A binder for this site on the bacterial endoribonuclease YbeY had to cover mixed chemistry: strands and a helix where oily and aromatic side chains lie among polar ones, bordered by an acidic loop. Burying such a surface rewards close fit but costs polar groups their water.

Target sequence: MPLLINDSNIKIKSINKTLLKKTLIKTMEYLNIENRHIDITFINDSQMKMLNRKYAKKNISTDVLSFSVEGYDKELLGNIFISLNYAKKNTFNNSNSLVKEVKILCIHGILHLLGYDHSNKKSEKVMFDLQEKLYEKFR

Starting nanobody: QVQLQESGGGLVEAGGSLRLSCLGSGLTSSRIFLGWFRQAPGKEREFVASIINVLDIPNYADSVKGRFTISRDNAKNTVYLQMSSLKPEDTAVYYCAGAELNERAVWGQGTQVTVSS

Modelled complex:
Amino acid sequence: MPLLINDSNIKIKSINKTLLKKTLIKTMEYLNIENRHIDITFINDSQMKMLNRKYAKKNISTDVLSFSVEGYDKELLGNIFISLNYAKKNTFNNSNSLVKEVKILCIHGILHLLGYDHSNKKSEKVMFDLQEKLYEKFR
Amino acid sequence: QVQLQESGGGLVEAGGSLRLSCLGSGLTSSRIFLGWFRQAPGKEREFVASIINVLDIPNYADSVKGRFTISRDNAKNTVYLQMSSLKPEDTAVYYCAGAELNERAVWGQGTQVTVSS
């Protein structure tokens, strides 16, 4: 299975991991990357800060980090790190469920691995429009 | 060019154990992803295990959880795969890989593991 959702570091007890994986596999199929290896890892705030310090000059956020790997190998796309604590805080501010926030962050990370960014208003609109479309299509 | 060198493969009976090693210059000190993949005859290469070096977070394919353990020794630039409760379906060439942000992944040449019934 090329998509791995790793909760051995931080357990995601309040989220059905099997259903999350199904949603993300459908998203990957739509994007034609279903055969690529993606590792999604839930981390705490201390771990996120450690990554941010090491890769400060890279495109890093406080909620999700994506690290793509360039290589010859068609099987390896990259790694996505999600701060579960920041996702929970976001539910306070936007009335979304935790499940919805986590799905959105995962889709966001996948789009970053594919080279989407939000460094200007045009690229931001393209990326976030696609992100919302994918979420609504496979929620 | 960085060259990864796997060792520790061989023939083992089902239920047995092997420890694979992977050595490479700068392998554990300069790469965020350290991992093992395997390829059985006539099949595609598949993920086995990885460790996120900076965070010391392991990940495993479902087929090997509870039987395989990935680890590393940063002083020796070495990544390990401890395999136990081996099954005939674990028979494959095992490849070590290291990857870093925006760099080409580096791969070893592979080491054969054969598990007899």
């Amino acid at each position: 299975m090329p998509l791995l959702i790793n909760d051995s570091n931080i357990k995601i007890k309040s989220i059905n991991k099997t259903l999350l994986k199904k949603t993300l596999i459908k998203t990957m199929e739509y994007l034609n990357i279903e055969n690529r290896h993606i590792d999604i890892t839930f981390i705490n705030d201390s771990q996120m800060k450690m990554l941010n310090r090491k890769y400060a000059k890279k495109n890093i956020s406080t909620d999700v980090l994506s690290f793509s790997v360039e290589g010859y190998d068609k099987e390896l796309l990259g790694n996505i790190f999600i701060s579960l604590n920041y996702a929970k805080k976001n539910t306070f501010n936007n009335s979304n469920s935790l499940v919805k926030e986590v799905k959105i962050l995962c889709i966001h990370g996948i789009l970053h691995l594919l080279g989407y960014d939000h460094s200007n208003k045009k690229s931001e609109k393209v990326m976030f429009d696609l992100q919302e479309k994918l979420y609504e299509k496979f929620r | 060019q960085v060259q990864l060198q796997e060792s520790g493969g061989g023939l083992v009976e089902a239920g047995g154990s092997l420890r694979l090693s992977c050595l490479g210059s700068g392998l554990t000190s300069s790469r965020i992803f350290l991992g093992w993949f395997r390829q059985a005859p006539g099949k595609e290469r598949e993920f086995v295990a990885s460790i996120i070096n900076v965070l010391d977070i392991p990940n495993y394919a479902d087929s090997v959880k509870g039987r395989f353990t990935i680890s590393r020794d940063n002083a020796k630039n070495t990544v390990y795969l401890q395999m136990s409760s081996l099954k005939p379906e674990d028979t494959a060439v095992y490849y070590c890989a290291g990857a870093e942000l925006n760099e080409r992944a580096v791969w070893g040449q592979g080491t054969q593991v054969t598990v007899s019934s």

Both chains are numbered sequentially, without antibody numbering, and all swaps are in the binder. Every structure and every effect on binding was computed, not measured.

The starting sequence served as the working design. The first variant was Ser50Asp + Asn59Phe + Glu100Asp. In CDR2, Ser50 grazed target Asp39, while Asn59 hydrogen-bonded to it and touched Leu4 and Asn6; Glu100 in CDR3 hydrogen-bonded to target Tyr55. The variant was predicted to bind worse. Phe59 added packing but gave up the hydrogen bond, and the shorter Asp100 lost Tyr55. Asp50 bonded to target His37 but sat near Asp39, probably causing repulsion.

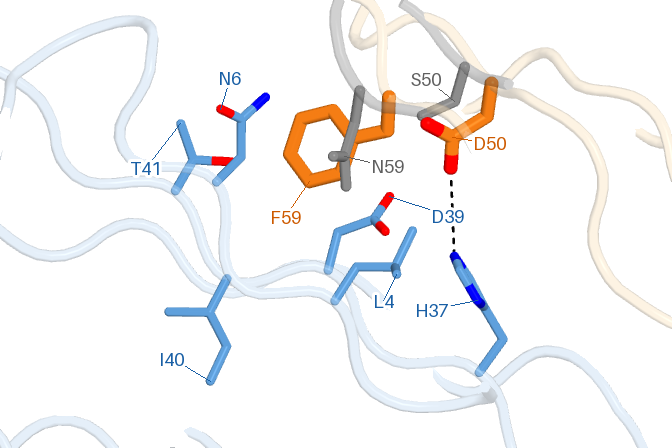
Asn59Phe and Ser50Asp near target Asn6, His37 and Asp39, with old side chains gray, new ones orange and target residues blue. Each close-up shows one of several predicted models, with close polar atoms joined by dashes; the text goes by what most predictions agree on, which may be fewer bonds.

Next came Ile32Lys + Ser50Gln + Ala99Thr. Ile32 in CDR1 lay against target Tyr55, Phe67 and Phe81, Ser50 skimmed Asp39, and Ala99 in CDR3 touched Val69. The calculation disfavored this combination. Gln50 bonded to Asp39, but Lys32 lost Phe81, Thr99 drew away from Val69, and binder Glu100 left Tyr55. A charge among aromatic rings may have been costly to bury.

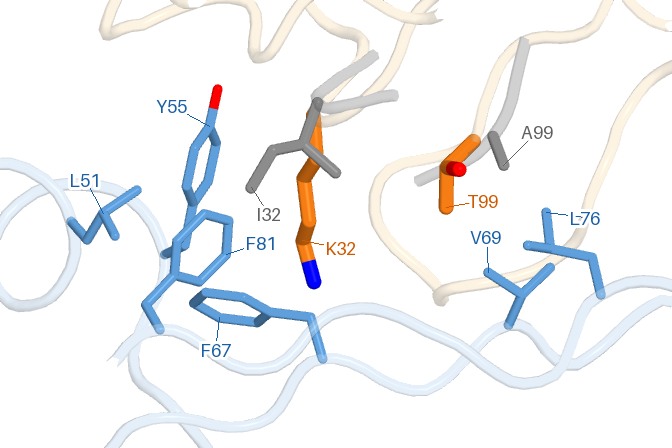
Ile32Lys and Ala99Thr near target Tyr55, Phe67, Val69 and Phe81.

Ile32Leu + Glu100Phe changed two residues that met target Tyr55. Predicted binding was reduced. Leu32 kept Tyr55 and Phe67 but missed Phe81, while Phe100 only brushed target Ser68. Either retreat could have contributed.

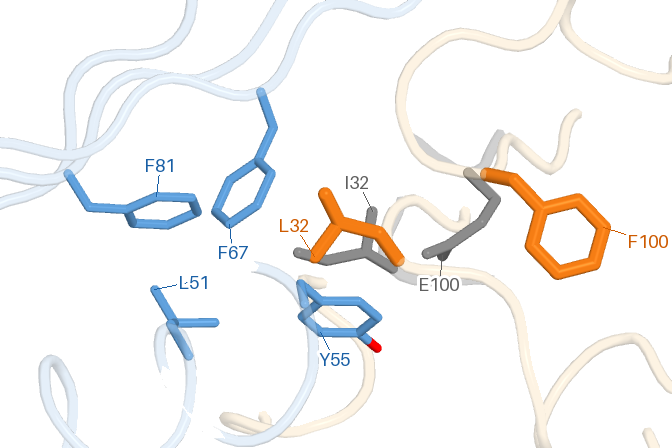
Ile32Leu and Glu100Phe near target Tyr55, Phe67 and Phe81.

Val54Tyr + Ile57Gly altered CDR2, where Val54 rested on target Lys54 and Ile57 on Asn9 and Thr41. The predicted effect was strongly negative. No reliable complex emerged, so crowding by tyrosine and lost packing at glycine remained conjectures.

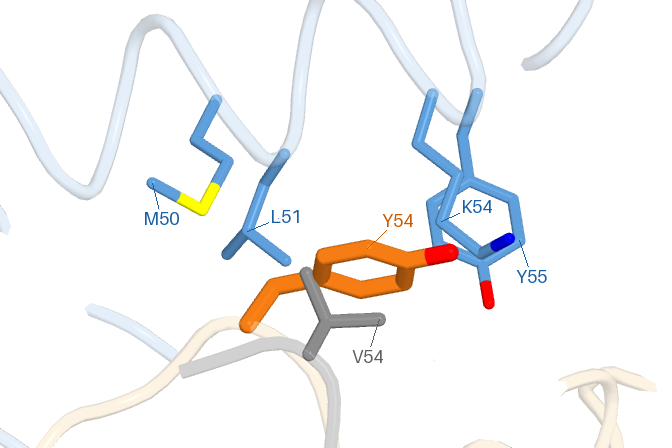
Val54Tyr, overlaid on the earlier pose, near target Met50, Leu51, Lys54 and Tyr55.

Ile57Gly + Arg104Asn + Ala105Ser combined that glycine with CDR3 swaps. Arg104 skirted target Glu70, Gly71 and Tyr72, and Ala105 paired backbones with Glu70. This was a far poorer predicted binder, again without a dependable pose. The shared glycine was a plausible, unproven cause.

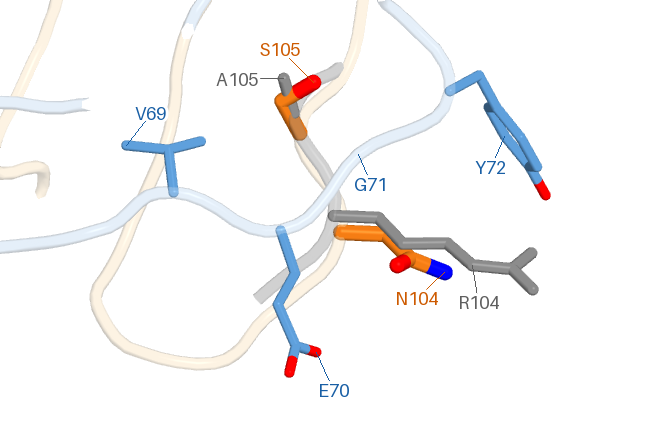
Ala105Ser and Arg104Asn, overlaid on the earlier pose, beside target Val69 through Tyr72.

In Ile52Met + Ile57Leu + Ala105Leu, the original residues met target Phe81, the Asn9 and Thr41 pair, and the Glu70 backbone, respectively. Predicted binding fell sharply. Met52 retained Phe81, but Leu57 lost Thr41, and Leu105 traded backbone pairing for contact with Val69 and Leu76. Binder Glu100 also left Tyr55. Hydrophobic character alone apparently could not preserve the fit.

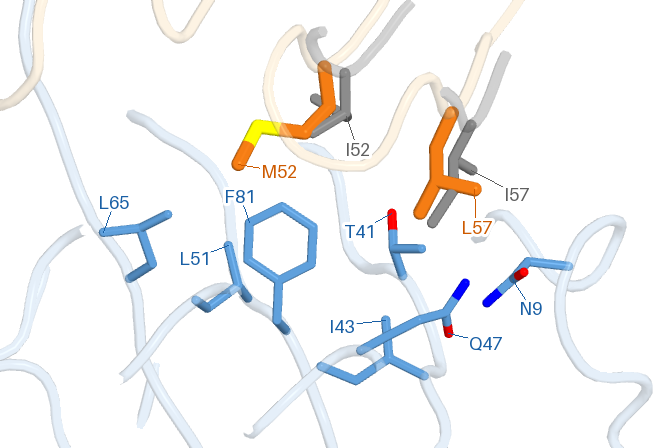
Ile57Leu and Ile52Met near target Asn9, Thr41 and Phe81.

Ser50Ile + Val54Thr + Ala99Lys replaced small residues beside target Asp39, Lys54 and Val69, respectively. The calculation heavily disfavored it. The binder could not be placed with confidence, leaving no contacts to explain why.

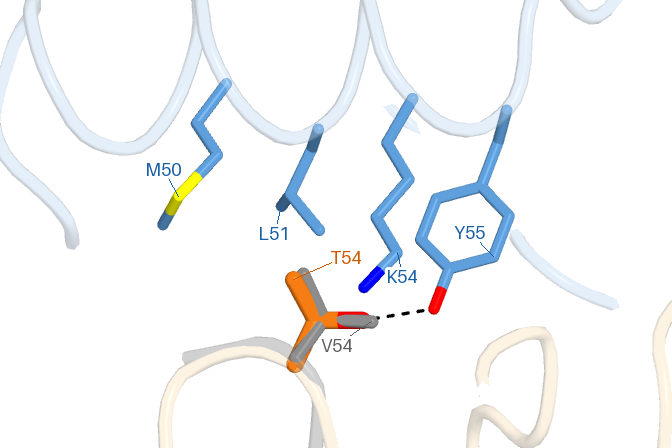
Val54Thr near target Met50, Leu51, Lys54 and Tyr55.

Phe33His + Ile52Asn changed a CDR1 ring lightly touching target Leu76 and Asn79, and a CDR2 residue against Phe81. It was predicted to bind much worse. His33 only grazed Asn79, Asn52 stayed on Phe81, and binder Glu100 lost Tyr55. Despite new hydrogen bonds elsewhere, greater polarity probably suited these oily neighbors poorly.

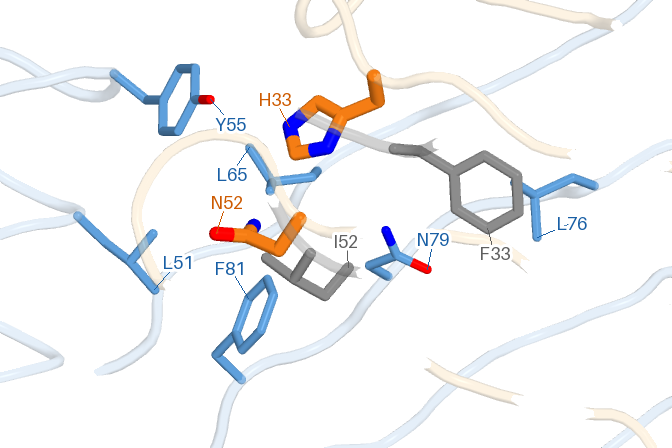
Phe33His and Ile52Asn near target Leu76, Asn79 and Phe81.

Phe33Trp + Asn102Gly revisited that ring and changed a CDR3 residue loosely adjoining target Ser68 and Glu70. Predicted binding improved, and this became the working design. Trp33 packed against Leu76 and Asn79 and hydrogen-bonded to Asp39, as did binder Ser50. Gly102 paired backbones with Ser68. Tryptophan offers both a broad face and an NH donor, and glycine may have let the loop settle, but their contributions were not separated.

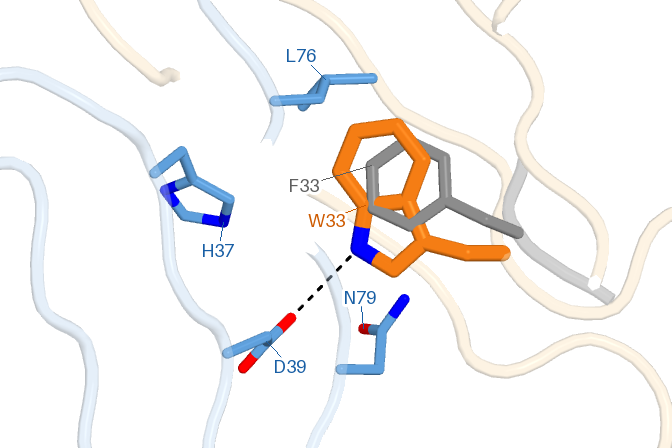
Phe33Trp near target His37, Asp39, Leu76 and Asn79.

Arg31Phe + Ile32Leu + Pro58Thr followed. Arg31 in CDR1 had no lasting contact, Ile32 met the target's aromatic cluster, and the backbone of Pro58 in CDR2 bonded to target Asn6. The predicted effect was positive, and all three swaps were kept. Phe31 made no stable contact, Leu32 touched Tyr55 and Phe67, and Thr58 preserved the bond. Binder Leu55 gained packing on target Met50 and Phe81, but the contacts explained little. Ile32Leu had now appeared in both a favored and a disfavored variant.

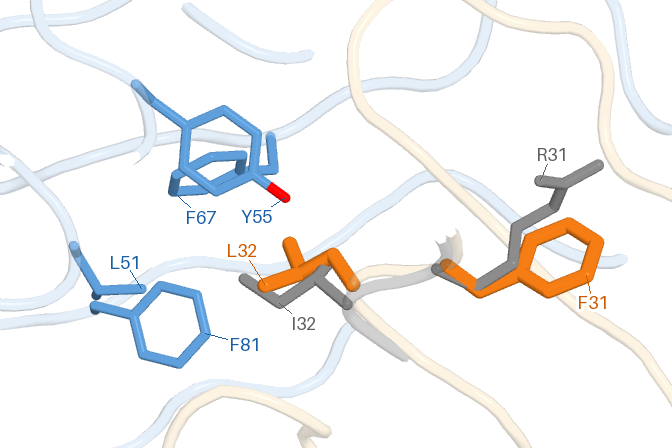
Ile32Leu and Arg31Phe near target Tyr55, Phe67 and Phe81.

Before Thr58Leu + Leu101Val + Ala105Trp, Thr58 bonded to target Asn6, Leu101 in CDR3 touched Tyr55, Lys58 and Phe67, and Ala105 now rested on Asp73. Predicted binding was greatly reduced. The Leu58 backbone bonded to target Ser8 instead, and Val101 lost Lys58. Trp105 engaged Val69, Glu70, Glu75 and Leu76, but binder Trp33, Phe37 and Arg45 each lost packing, suggesting that its bulk displaced the binder.

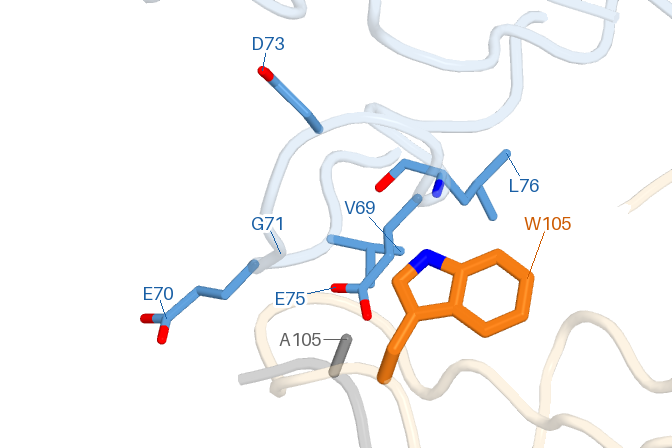
Ala105Trp near target Val69, Glu70, Asp73, Glu75 and Leu76.

Asn53Pro + Val54Leu + Leu101Val paired the same valine with CDR2 swaps. Asn53 had no persistent contact, and Val54 touched target Met50 and Lys54. The calculation favored this variant, which became the working design. Leu54 additionally reached target Leu51, plausibly covering the helix better, while Pro53, still out of contact, may have stiffened the loop. Val101 held Tyr55 and Phe67, and binder Phe37 and Trp107 gained Leu76. Binder Glu100 lost its bond to Tyr55, so that bond appeared dispensable here.

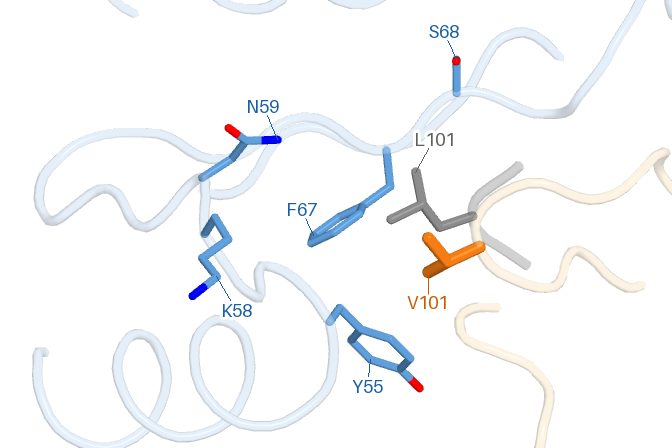
Leu101Val near target Tyr55, Lys58 and Phe67.

Leu32Phe + Thr58Val + Asn59Pro changed a leucine now touching all three target aromatics and two residues meeting target Asn6. The result was a much poorer predicted binder. Phe32 added Asn79 and Pro59 added Asp39, but Val58 lost contact. Binder Trp33 and Ser50 both lost their bonds to Asp39, a likely cost of the rearrangement.

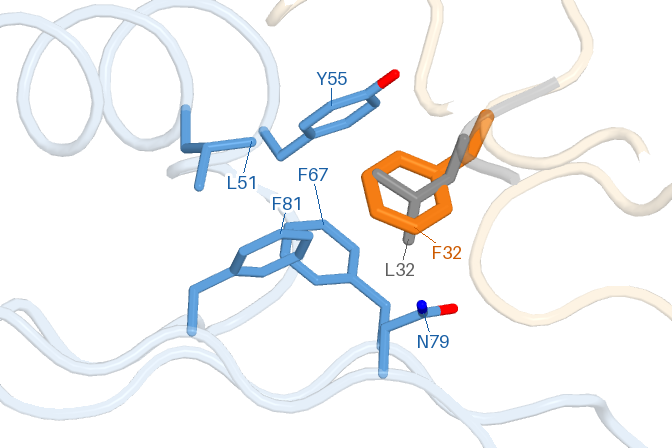
Leu32Phe near target Tyr55, Phe67, Asn79 and Phe81.

For Ser30Asp + Ser50Trp + Thr58Ser, Ser30 in CDR1 initially grazed target Tyr55, Ser50 bonded to Asp39, and Thr58 to Asn6. The predicted effect was markedly negative. Asp30 formed a salt bridge with target Lys54, and Ser58 kept the backbone bond. Trp50 engaged His37, Asp39 and Asn79, while binder Trp33 lost the latter two. The tryptophans probably competed for space.

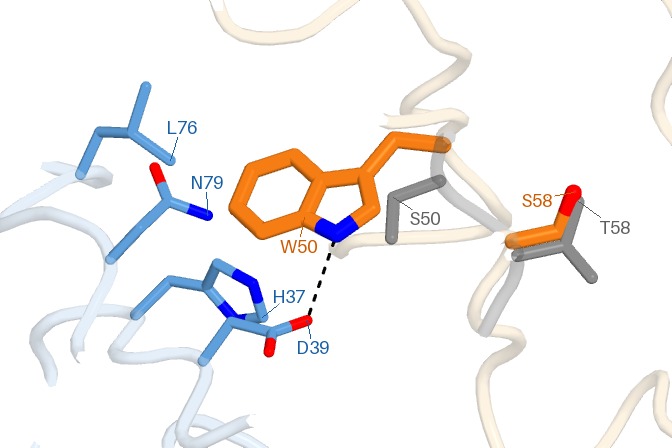
Ser50Trp and Thr58Ser near target His37, Asp39 and Asn79.

Leu32Asp + Glu103Thr + Ala105Ser replaced residues meeting the target's aromatic cluster, Glu70 backbone and Asp73, respectively. It was predicted to bind far worse. Asp32 made a salt bridge with Lys54 and bonded to Tyr55, and Ser105 bonded to Asp73. However, Asp32 lost Phe81, Thr103 lost backbone pairing, and binder Trp33 left Asp39 and Asn79. The new polar contacts presumably could not repay these losses and the cost of burying a carboxylate.

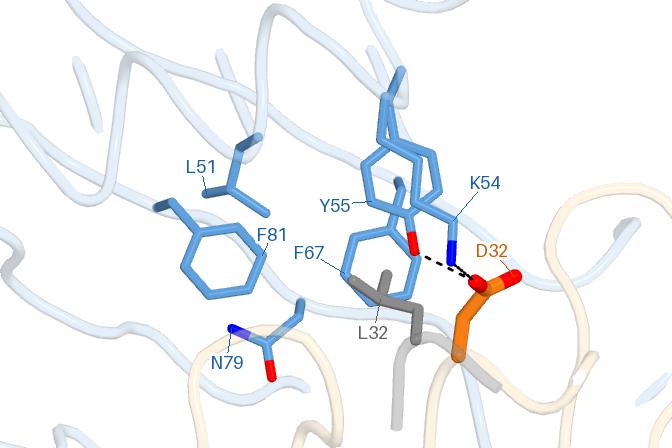
Leu32Asp near target Lys54, Tyr55, Phe67 and Phe81.

The best design carried Arg31Phe + Ile32Leu + Phe33Trp + Asn53Pro + Val54Leu + Pro58Thr + Leu101Val + Asn102Gly. It was predicted to bind far better than the start, with a confidently modelled interface.

Final sequence: QVQLQESGGGLVEAGGSLRLSCLGSGLTSSFLWLGWFRQAPGKEREFVASIIPLLDITNYADSVKGRFTISRDNAKNTVYLQMSSLKPEDTAVYYCAGAEVGERAVWGQGTQVTVSS

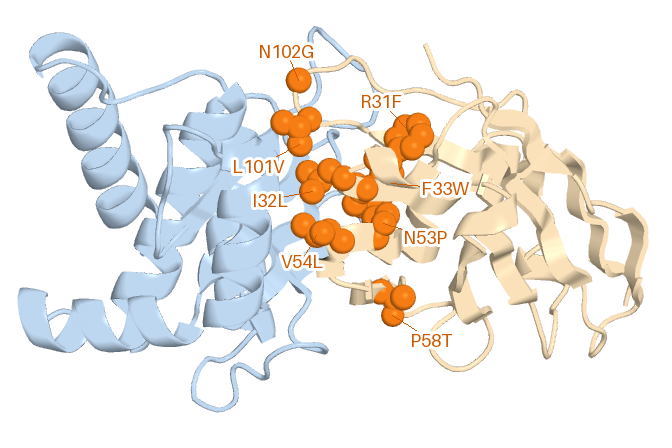
The final complex, with target pale blue, binder pale orange and side chains differing from the start as orange spheres.

Although no swap was tested alone, the predictions favored aliphatic side chains at binder positions 32, 52 and 101 against target Tyr55, Phe67 and Phe81, and leucines at 54 and 55 along the helix. They favored Trp33 with a small Ser50, both hydrogen-bonding to target Asp39, and Ile57 against Asn9 and Thr41. Backbone bonds from binder 58 to target Asn6 and from 103 to Glu70 held the edges, with glycine at 102 and alanine at 105. Framework Phe37, Arg45, Phe47 and Trp107 extended the interface around target His37, Glu75 and Leu76. The predictions argued against charge at 32, bulk at 50 or 105, polar residues at 52, replacing Ile57, and adding contacts at the expense of those made by Trp33.